Side-chain swaps in a minibinder against a Methanosarcina YhgE/Pip C-terminal domain protein

The target is a YhgE/Pip C-terminal domain protein from Methanosarcina, and the sequence used may represent a single domain of it. The site is a face of β-strands bordered by loops, which a helical 77-residue minibinder meets mainly with its second and third helices. All structures and binding outcomes here are computed predictions, not measurements.

Target sequence: MVTCIGTAVAGSSADQVQAASLNVTRDGVNYISGQVQIAQTDNGEINQASKNNLKVVYDKDGNIKKVVARLDEEQQVDSWSNNGDNEIDTSSEQGFGISKIENGVNVDLYQLQHAAQTSDGTINQKQSAVVKVKLKENKEVVSVKLKQKQEVKSEQKQVIKYQKQV

Starting binder: GRPESIRELYEELEENSGGLSLHELIARFTQEVQAFIREQLANLRGRERRRAASRLMKELSEVMGEVFERRYGAEAQ

Structure prediction before any mutation:
Amino acid sequence: MVTCIGTAVAGSSADQVQAASLNVTRDGVNYISGQVQIAQTDNGEINQASKNNLKVVYDKDGNIKKVVARLDEEQQVDSWSNNGDNEIDTSSEQGFGISKIENGVNVDLYQLQHAAQTSDGTINQKQSAVVKVKLKENKEVVSVKLKQKQEVKSEQKQVIKYQKQV
Amino acid sequence: GRPESIRELYEELEENSGGLSLHELIARFTQEVQAFIREQLANLRGRERRRAASRLMKELSEVMGEVFERRYGAEAQ
Repeated sequence: MVTCIGTAVAGSSADQVQAASLNVTRDGVNYISGQVQIAQTDNGEINQASKNNLKVVYDKDGNIKKVVARLDEEQQVDSWSNNGDNEIDTSSEQGFGISKIENGVNVDLYQLQHAAQTSDGTINQKQSAVVKVKLKENKEVVSVKLKQKQEVKSEQKQVIKYQKQV
Repeated sequence: GRPESIRELYEELEENSGGLSLHELIARFTQEVQAFIREQLANLRGRERRRAASRLMKELSEVMGEVFERRYGAEAQ
């Protein structure tokens, strides 16, 4: 006799990655980015948002004074499972690197979110990274600052389980 | 052969990237990995698909971390 093994437990999962590279030189600014968004649900709803923005501030002579790059990502992962096994898996990560080059600076960064659940509930994740590059009158880079924030919230009707990584 | 992992995908892209800057390589890799992950998940469903996605994203995180570490070292993160 063969026991029938049914198809599994309803759930939701969502993943986002952004990566960006900012090059600031006396000749200008080059900003390149890419993103990955993956989402699936058996019974639920998933919302994902990724955006990035670059702002360049000039002095009155037309020289670059400041460059600001901002990467934001946010996702909400709902699962409406009645027969789930109440598993929750979340993680988020941010990384960056800064290198000085002969006539400027490179800043590379990435951020990643993962959320999955087989419970009856909602997972919210937010993270952002802001890079500021300031230059002085002779087009020399004087500072590079990075600010990063992460926020994870999870609400389930039964067991609440958080998993947070950096 | 075609790459069988996210790590192999990055290594192949890096090997074939003559002339690309690092920032172009990172952007290109991010786009290529999206297609790779979708292909790996194409015939999977339910829990198996969710667990495969989680495993692939963990590998992607590890590869990105290693790439940044190699490029920038520990004190530059």

Each variant is compared with the parent sequence, meaning the best design up to that point. Swaps are always in the binder, and target residues are identified as such.

Variant 1. R49Y changes a helix 3 arginine that rests against target Q40. Versus the parent sequence, it is predicted to bind better. The tyrosine keeps Q40 and also reaches target S13, while the backbone of binder L44 gains a hydrogen bond to Q40 and binder S54 loses one to target H114. A flat ring may cover this uncharged polar patch better than a flexible, charged chain does. R49Y is carried forward.

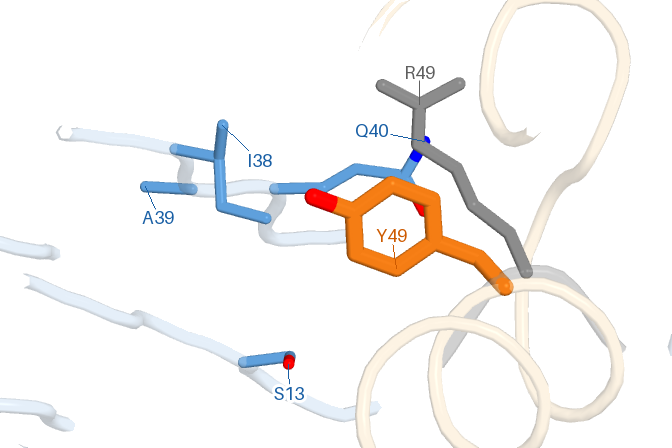
R49Y beside target S13, I38, A39 and Q40, with the old side chain in gray, the new one in orange and target residues in blue. Here and below, any dashes link polar atoms that lie close in one sampled model; a bond that most other predictions lack is treated as absent in the text.

Variant 2. F68M replaces a helix 3 ring that lies across target G95, F96, D108, L109 and Y110. One would expect this variant to bind about as tightly as the parent sequence. Methionine retains only D108 and Y110, which suggests that a sizeable nonpolar side chain can serve without the ring's full footprint. F68 stays.

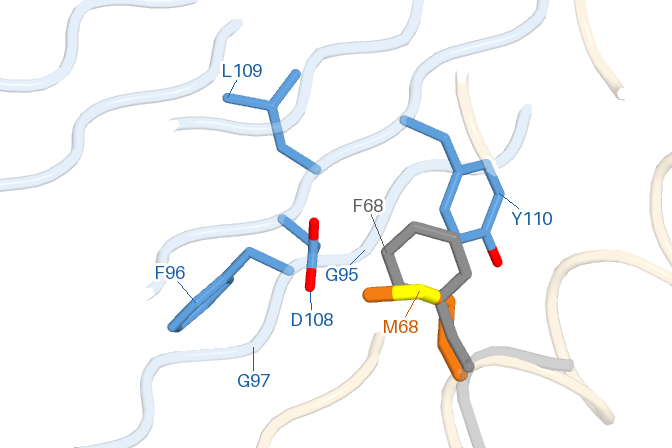
F68M near target G95, F96, D108, L109 and Y110.

Variant 3. L22I alters a loop residue that only grazes target D108. Per the model, it probably leaves affinity unchanged. Isoleucine is just as peripheral, so moving the branch point appears to matter little. A new hydrogen bond from binder Y49 to the backbone of target A39 brings no evident benefit, and the swap is not kept.

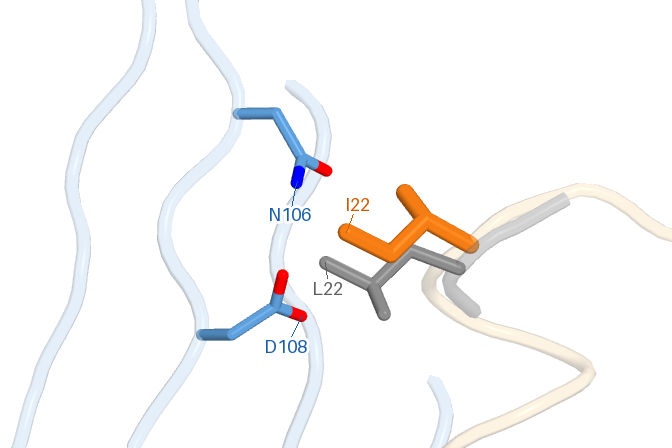
L22I near target N106 and D108.

Variant 4. F68I returns to the ring covering target G95, F96 and D108 through Y110. The swap is predicted to be affinity-neutral. Isoleucine touches F96 and Y110, and binder Y72 adds a hydrogen bond to the backbone of target D108. Like methionine, it stays in contact with Y110, which may be enough. The parent sequence stands.

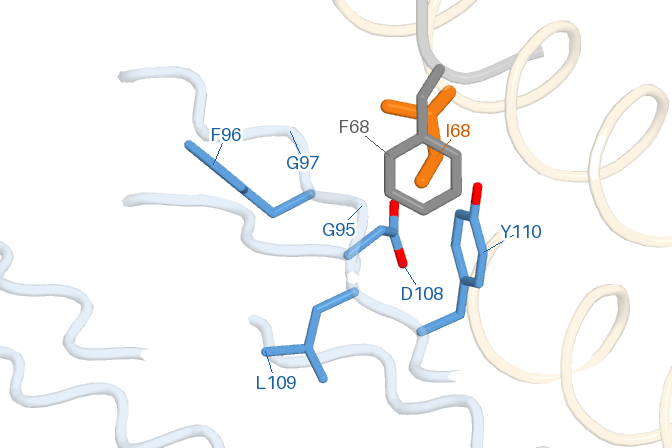
F68I with target G95, F96, D108, L109 and Y110.

Variant 5. R45D reverses the charge of a loop residue that brushes target Q40, and F68A removes the ring lying on the strands around target F96 and Y110. In short, the prediction is worse binding. D45 still brushes Q40, A68 has no lasting contact, and binder G46 loses its backbone hydrogen bond to Q40. Lost nonpolar cover and a disturbed loop are both plausible causes, and the pair cannot separate them. Neither swap is kept.

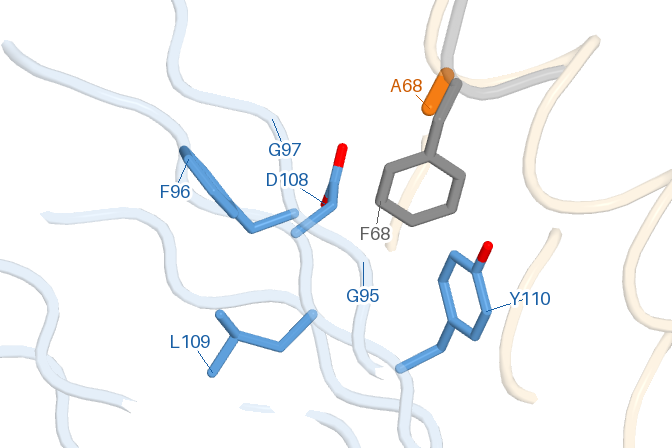
F68A with target G95, F96, D108, L109 and Y110.

Variant 6. A76L enlarges a residue near the binder's C terminus that has no persistent target contact. With it, the binder likely ranks alongside the parent sequence. Leucine finds no stable partner either, so the added nonpolar surface presumably goes unused. A76 stays.

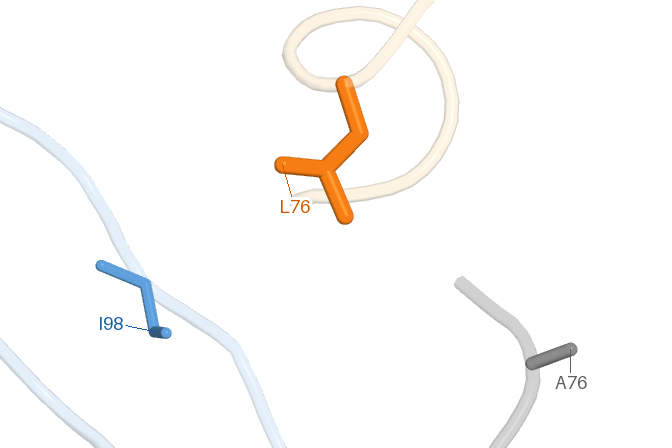
A76L near target I98, with the old binder overlaid on the new pose.

Variant 7. G46Q adds a side chain in the loop before helix 3, where the glycine backbone hydrogen-bonds to target Q40. Relative to the parent sequence, it is modelled to bind worse. Glutamine touches target D42, but the backbone bond disappears. Glycine permits conformations and close approaches that other residues resist, and the loop may need that freedom to meet Q40. The swap is discarded.

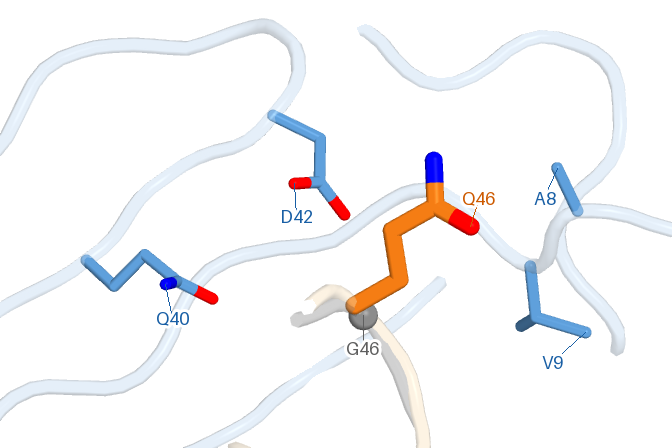
G46Q among target A8, V9, Q40 and D42.

Variant 8. R50Y and Y72F change opposite ends of helix 3. R50 forms a salt bridge with target D42, hydrogen-bonds to the backbone of target V9 and touches target S13. Y72 lies along target G97, I98, S99 and D108, hydrogen-bonding to the last. One would expect weaker binding from this variant. Y50 contacts target G11 through S13 and hydrogen-bonds to D42 and the G11 backbone, but offers no charge. F72 loses S99 and the bond to D108. The backbone bonds from binder L44 and G46 to target Q40 also vanish. These losses may outweigh new contacts from binder R38 and S54, though neither swap can be blamed alone. Both are dropped.

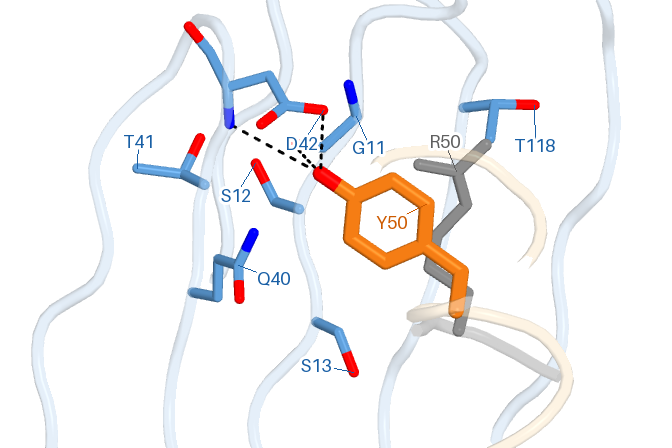
R50Y with target G11, S12, S13, Q40 and D42.

Variant 9. G46L and R50L replace the glycine bonded to target Q40 and the arginine that engages target V9, S13 and D42. According to the model, the pair probably lowers affinity. L46 spreads over target V9, A10, G11 and D42, and binder R38 reaches target I38, but L50 keeps only S13. The salt bridge and the loop's backbone bonds to Q40 are gone. As in variant 7, added side-chain contact seems a poor trade for polar anchoring, although the two swaps are not separated here. Neither is retained.

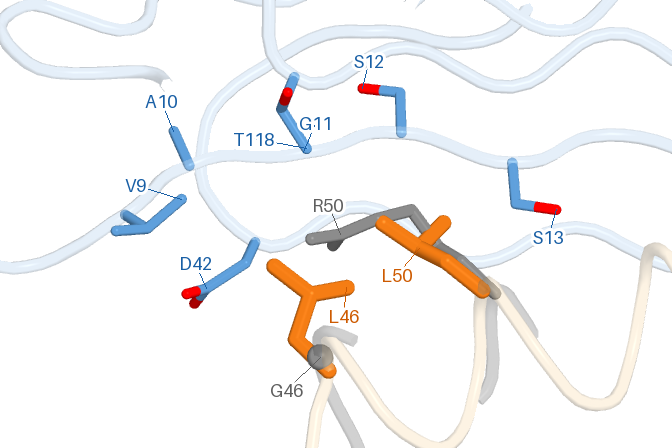
G46L and R50L with target V9, A10, G11, S13 and D42.

Variant 10. I26V shortens a helix 2 residue that leans on target D108. The prediction classes it as neutral for affinity. Valine leaves D108 and only skims target A19 and S21, suggesting that a nonpolar touch on this aspartate is worth little. I26 remains.

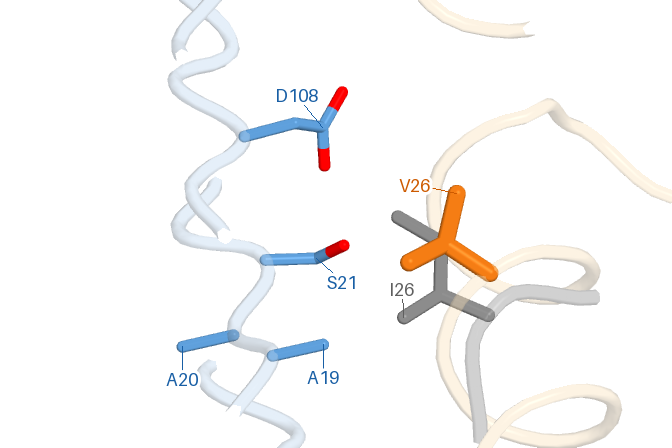
I26V near target A19, S21 and D108.

Variant 11. M64F changes a helix 3 methionine that sits against target Y110. The likely result, as computed, is better binding. Phenylalanine holds Y110 and extends to target V17, although binder H23 loses touch with target S21. A broad, rigid ring plausibly bridges the aromatic and aliphatic side chains and shields more nonpolar surface from water. M64F joins R49Y in the parent sequence.

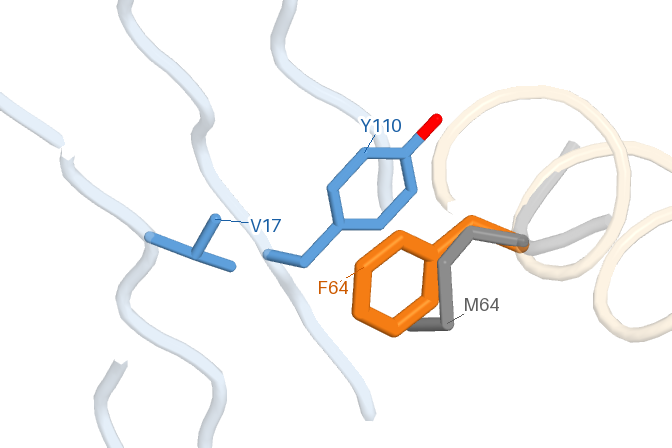
M64F with target V17 and Y110.

Variant 12. K58R and Y72Q both lie in helix 3. K58 has no regular partner, whereas Y72 covers target G97, I98 and D108 and hydrogen-bonds to D108. With these swaps, the binder is predicted to rank far below the parent sequence. R58 remains unengaged and Q72 touches only G97, while binder H23 gains a hydrogen bond to target S21. The contacts point toward the lost tyrosine, but this pair alone cannot establish that. Both swaps are rejected.

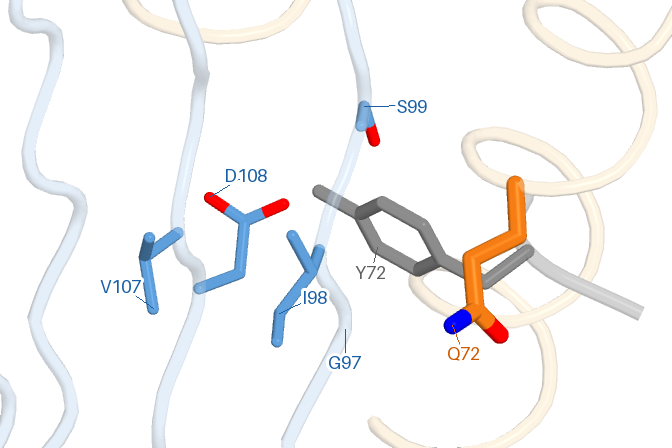
Y72Q with target G97, I98, S99 and D108.

Variant 13. I26V is tried in the current parent sequence, where the isoleucine makes only glancing contact with target A19, S21 and D108. The two are predicted to bind about equally well. Valine skims S21 alone; binder H23 regains S21, and binder M57 loses target L112. Position 26 again appears to contribute little, and the swap is not adopted.

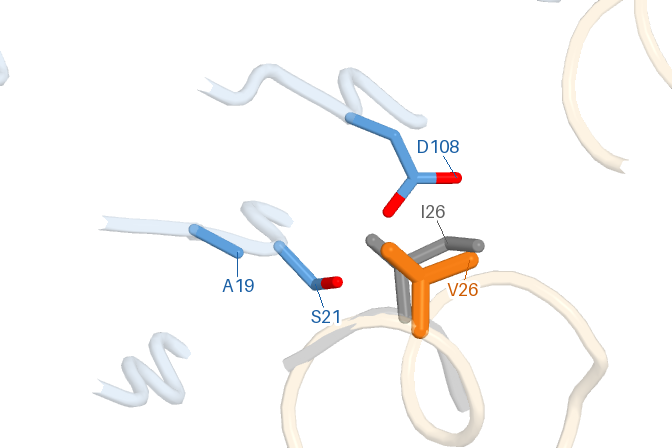
I26V beside target A19, S21 and D108.

Variant 14. Y72Q, now alone, replaces the tyrosine that spans target G97, I98 and D108 and hydrogen-bonds to that aspartate. One would expect this variant to bind far more weakly. Glutamine makes no sustained contact, and a new touch between binder R50 and target A116 does not compensate. This swap is therefore sufficient for a large predicted loss like that of variant 12. Glycine leaves a flat opening on a strand, and tyrosine probably suits it by laying down a ring while its hydroxyl reaches an acid. Y72 stays.

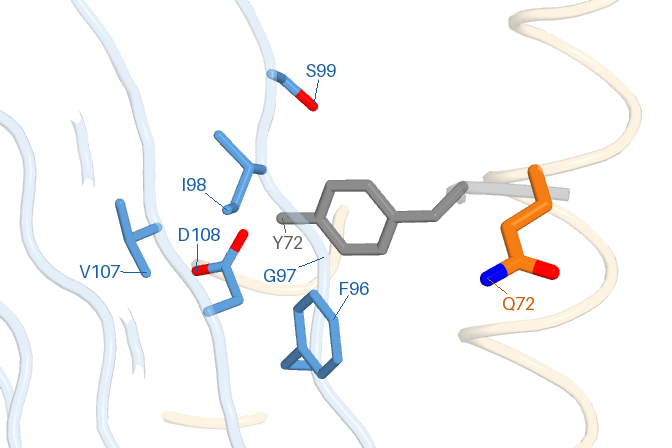
Y72Q beside target F96, G97, I98, S99 and D108.

Variant 15. I26V is paired with S54G. I26 lightly touches target A19, S21 and D108, and S54 in helix 3 has no steady partner in this parent sequence. By the model, affinity probably does not change. V26 settles against D108 and G54 grazes target H114. Neither original side chain seems essential, though offsetting effects cannot be excluded. The pair is not kept.

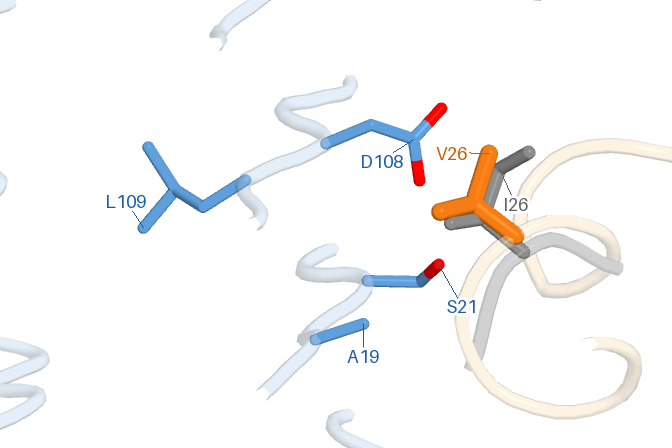
I26V with target A19, S21, D108 and L109.

Variant 16. T30S removes a methyl group from a helix 2 residue nestled against target A19, G34 and Q35. The swap is predicted to be affinity-reducing. Serine keeps only G34; elsewhere, binder M57 loses target L112 and binder H23 gains target S21. The methyl likely fills the shallow space left by the target's small alanine and glycine. T30 is retained.

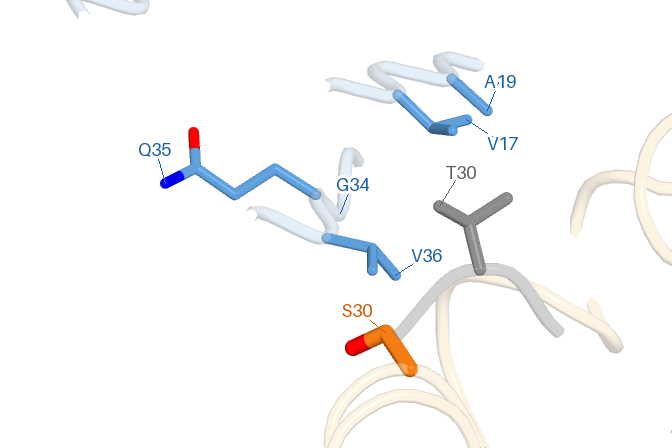
T30S with target A19, G34, Q35 and V36.

Variant 17. L22N and H23N alter the loop before helix 2. L22 has no consistent contact, and H23 touches target N23 and N106. In brief, better binding is predicted. Binder N22 stays clear of the target, while binder N23 keeps N106 and hydrogen-bonds through its backbone to target S21. Binder V33 also gains contact with target V36. The asparagines may help the loop and the following helix seat more closely, but neither earns the credit alone. Both are carried forward.

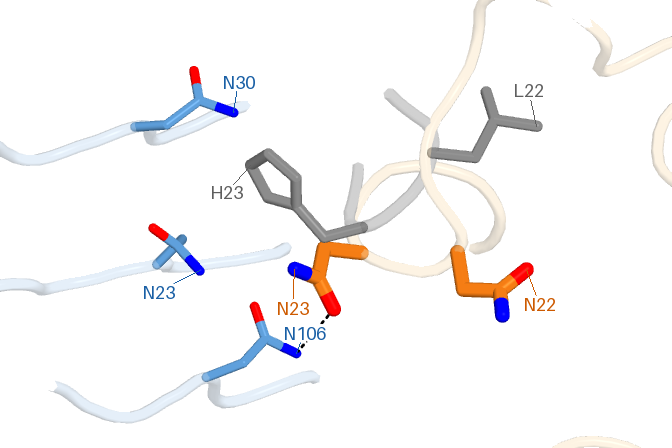
L22N and H23N near target N23, N30 and N106.

Variant 17 is the best design overall. It carries L22N, H23N, R49Y and M64F, has a confidently modelled interface, and is predicted to bind far better than the starting binder.

Final binder: GRPESIRELYEELEENSGGLSNNELIARFTQEVQAFIREQLANLRGREYRRAASRLMKELSEVFGEVFERRYGAEAQ

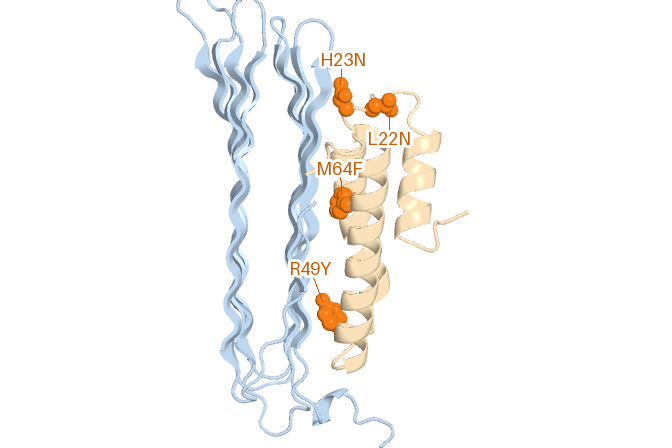
The final complex, with the target in pale blue, the binder in pale orange and side chains that differ from the start as orange spheres.

Against this target, the predictions favor flat rings at several points along helix 3: tyrosine at binder position 49 over target S13 and Q40, phenylalanine at 64 between target V17 and Y110, and tyrosine at 72 across target G97, I98 and D108. Position 68 accepts phenylalanine, methionine or isoleucine. On helix 2, threonine at 30 is preferred to serine against target A19, G34 and Q35.

In the loops, the predictions favor glycine at 46, with its backbone bonded to target Q40, and the asparagine pair at 22 and 23 beside target S21 and N106. Arginine at 50, paired with target D42, is worth keeping, although it was replaced only alongside other swaps.

Chiefly to be avoided are glutamine at 72, bulky side chains at 46 and serine at 30; alanine at 68 is suspect but was not isolated. Valine at 26 and leucine at 76 offer no predicted gain.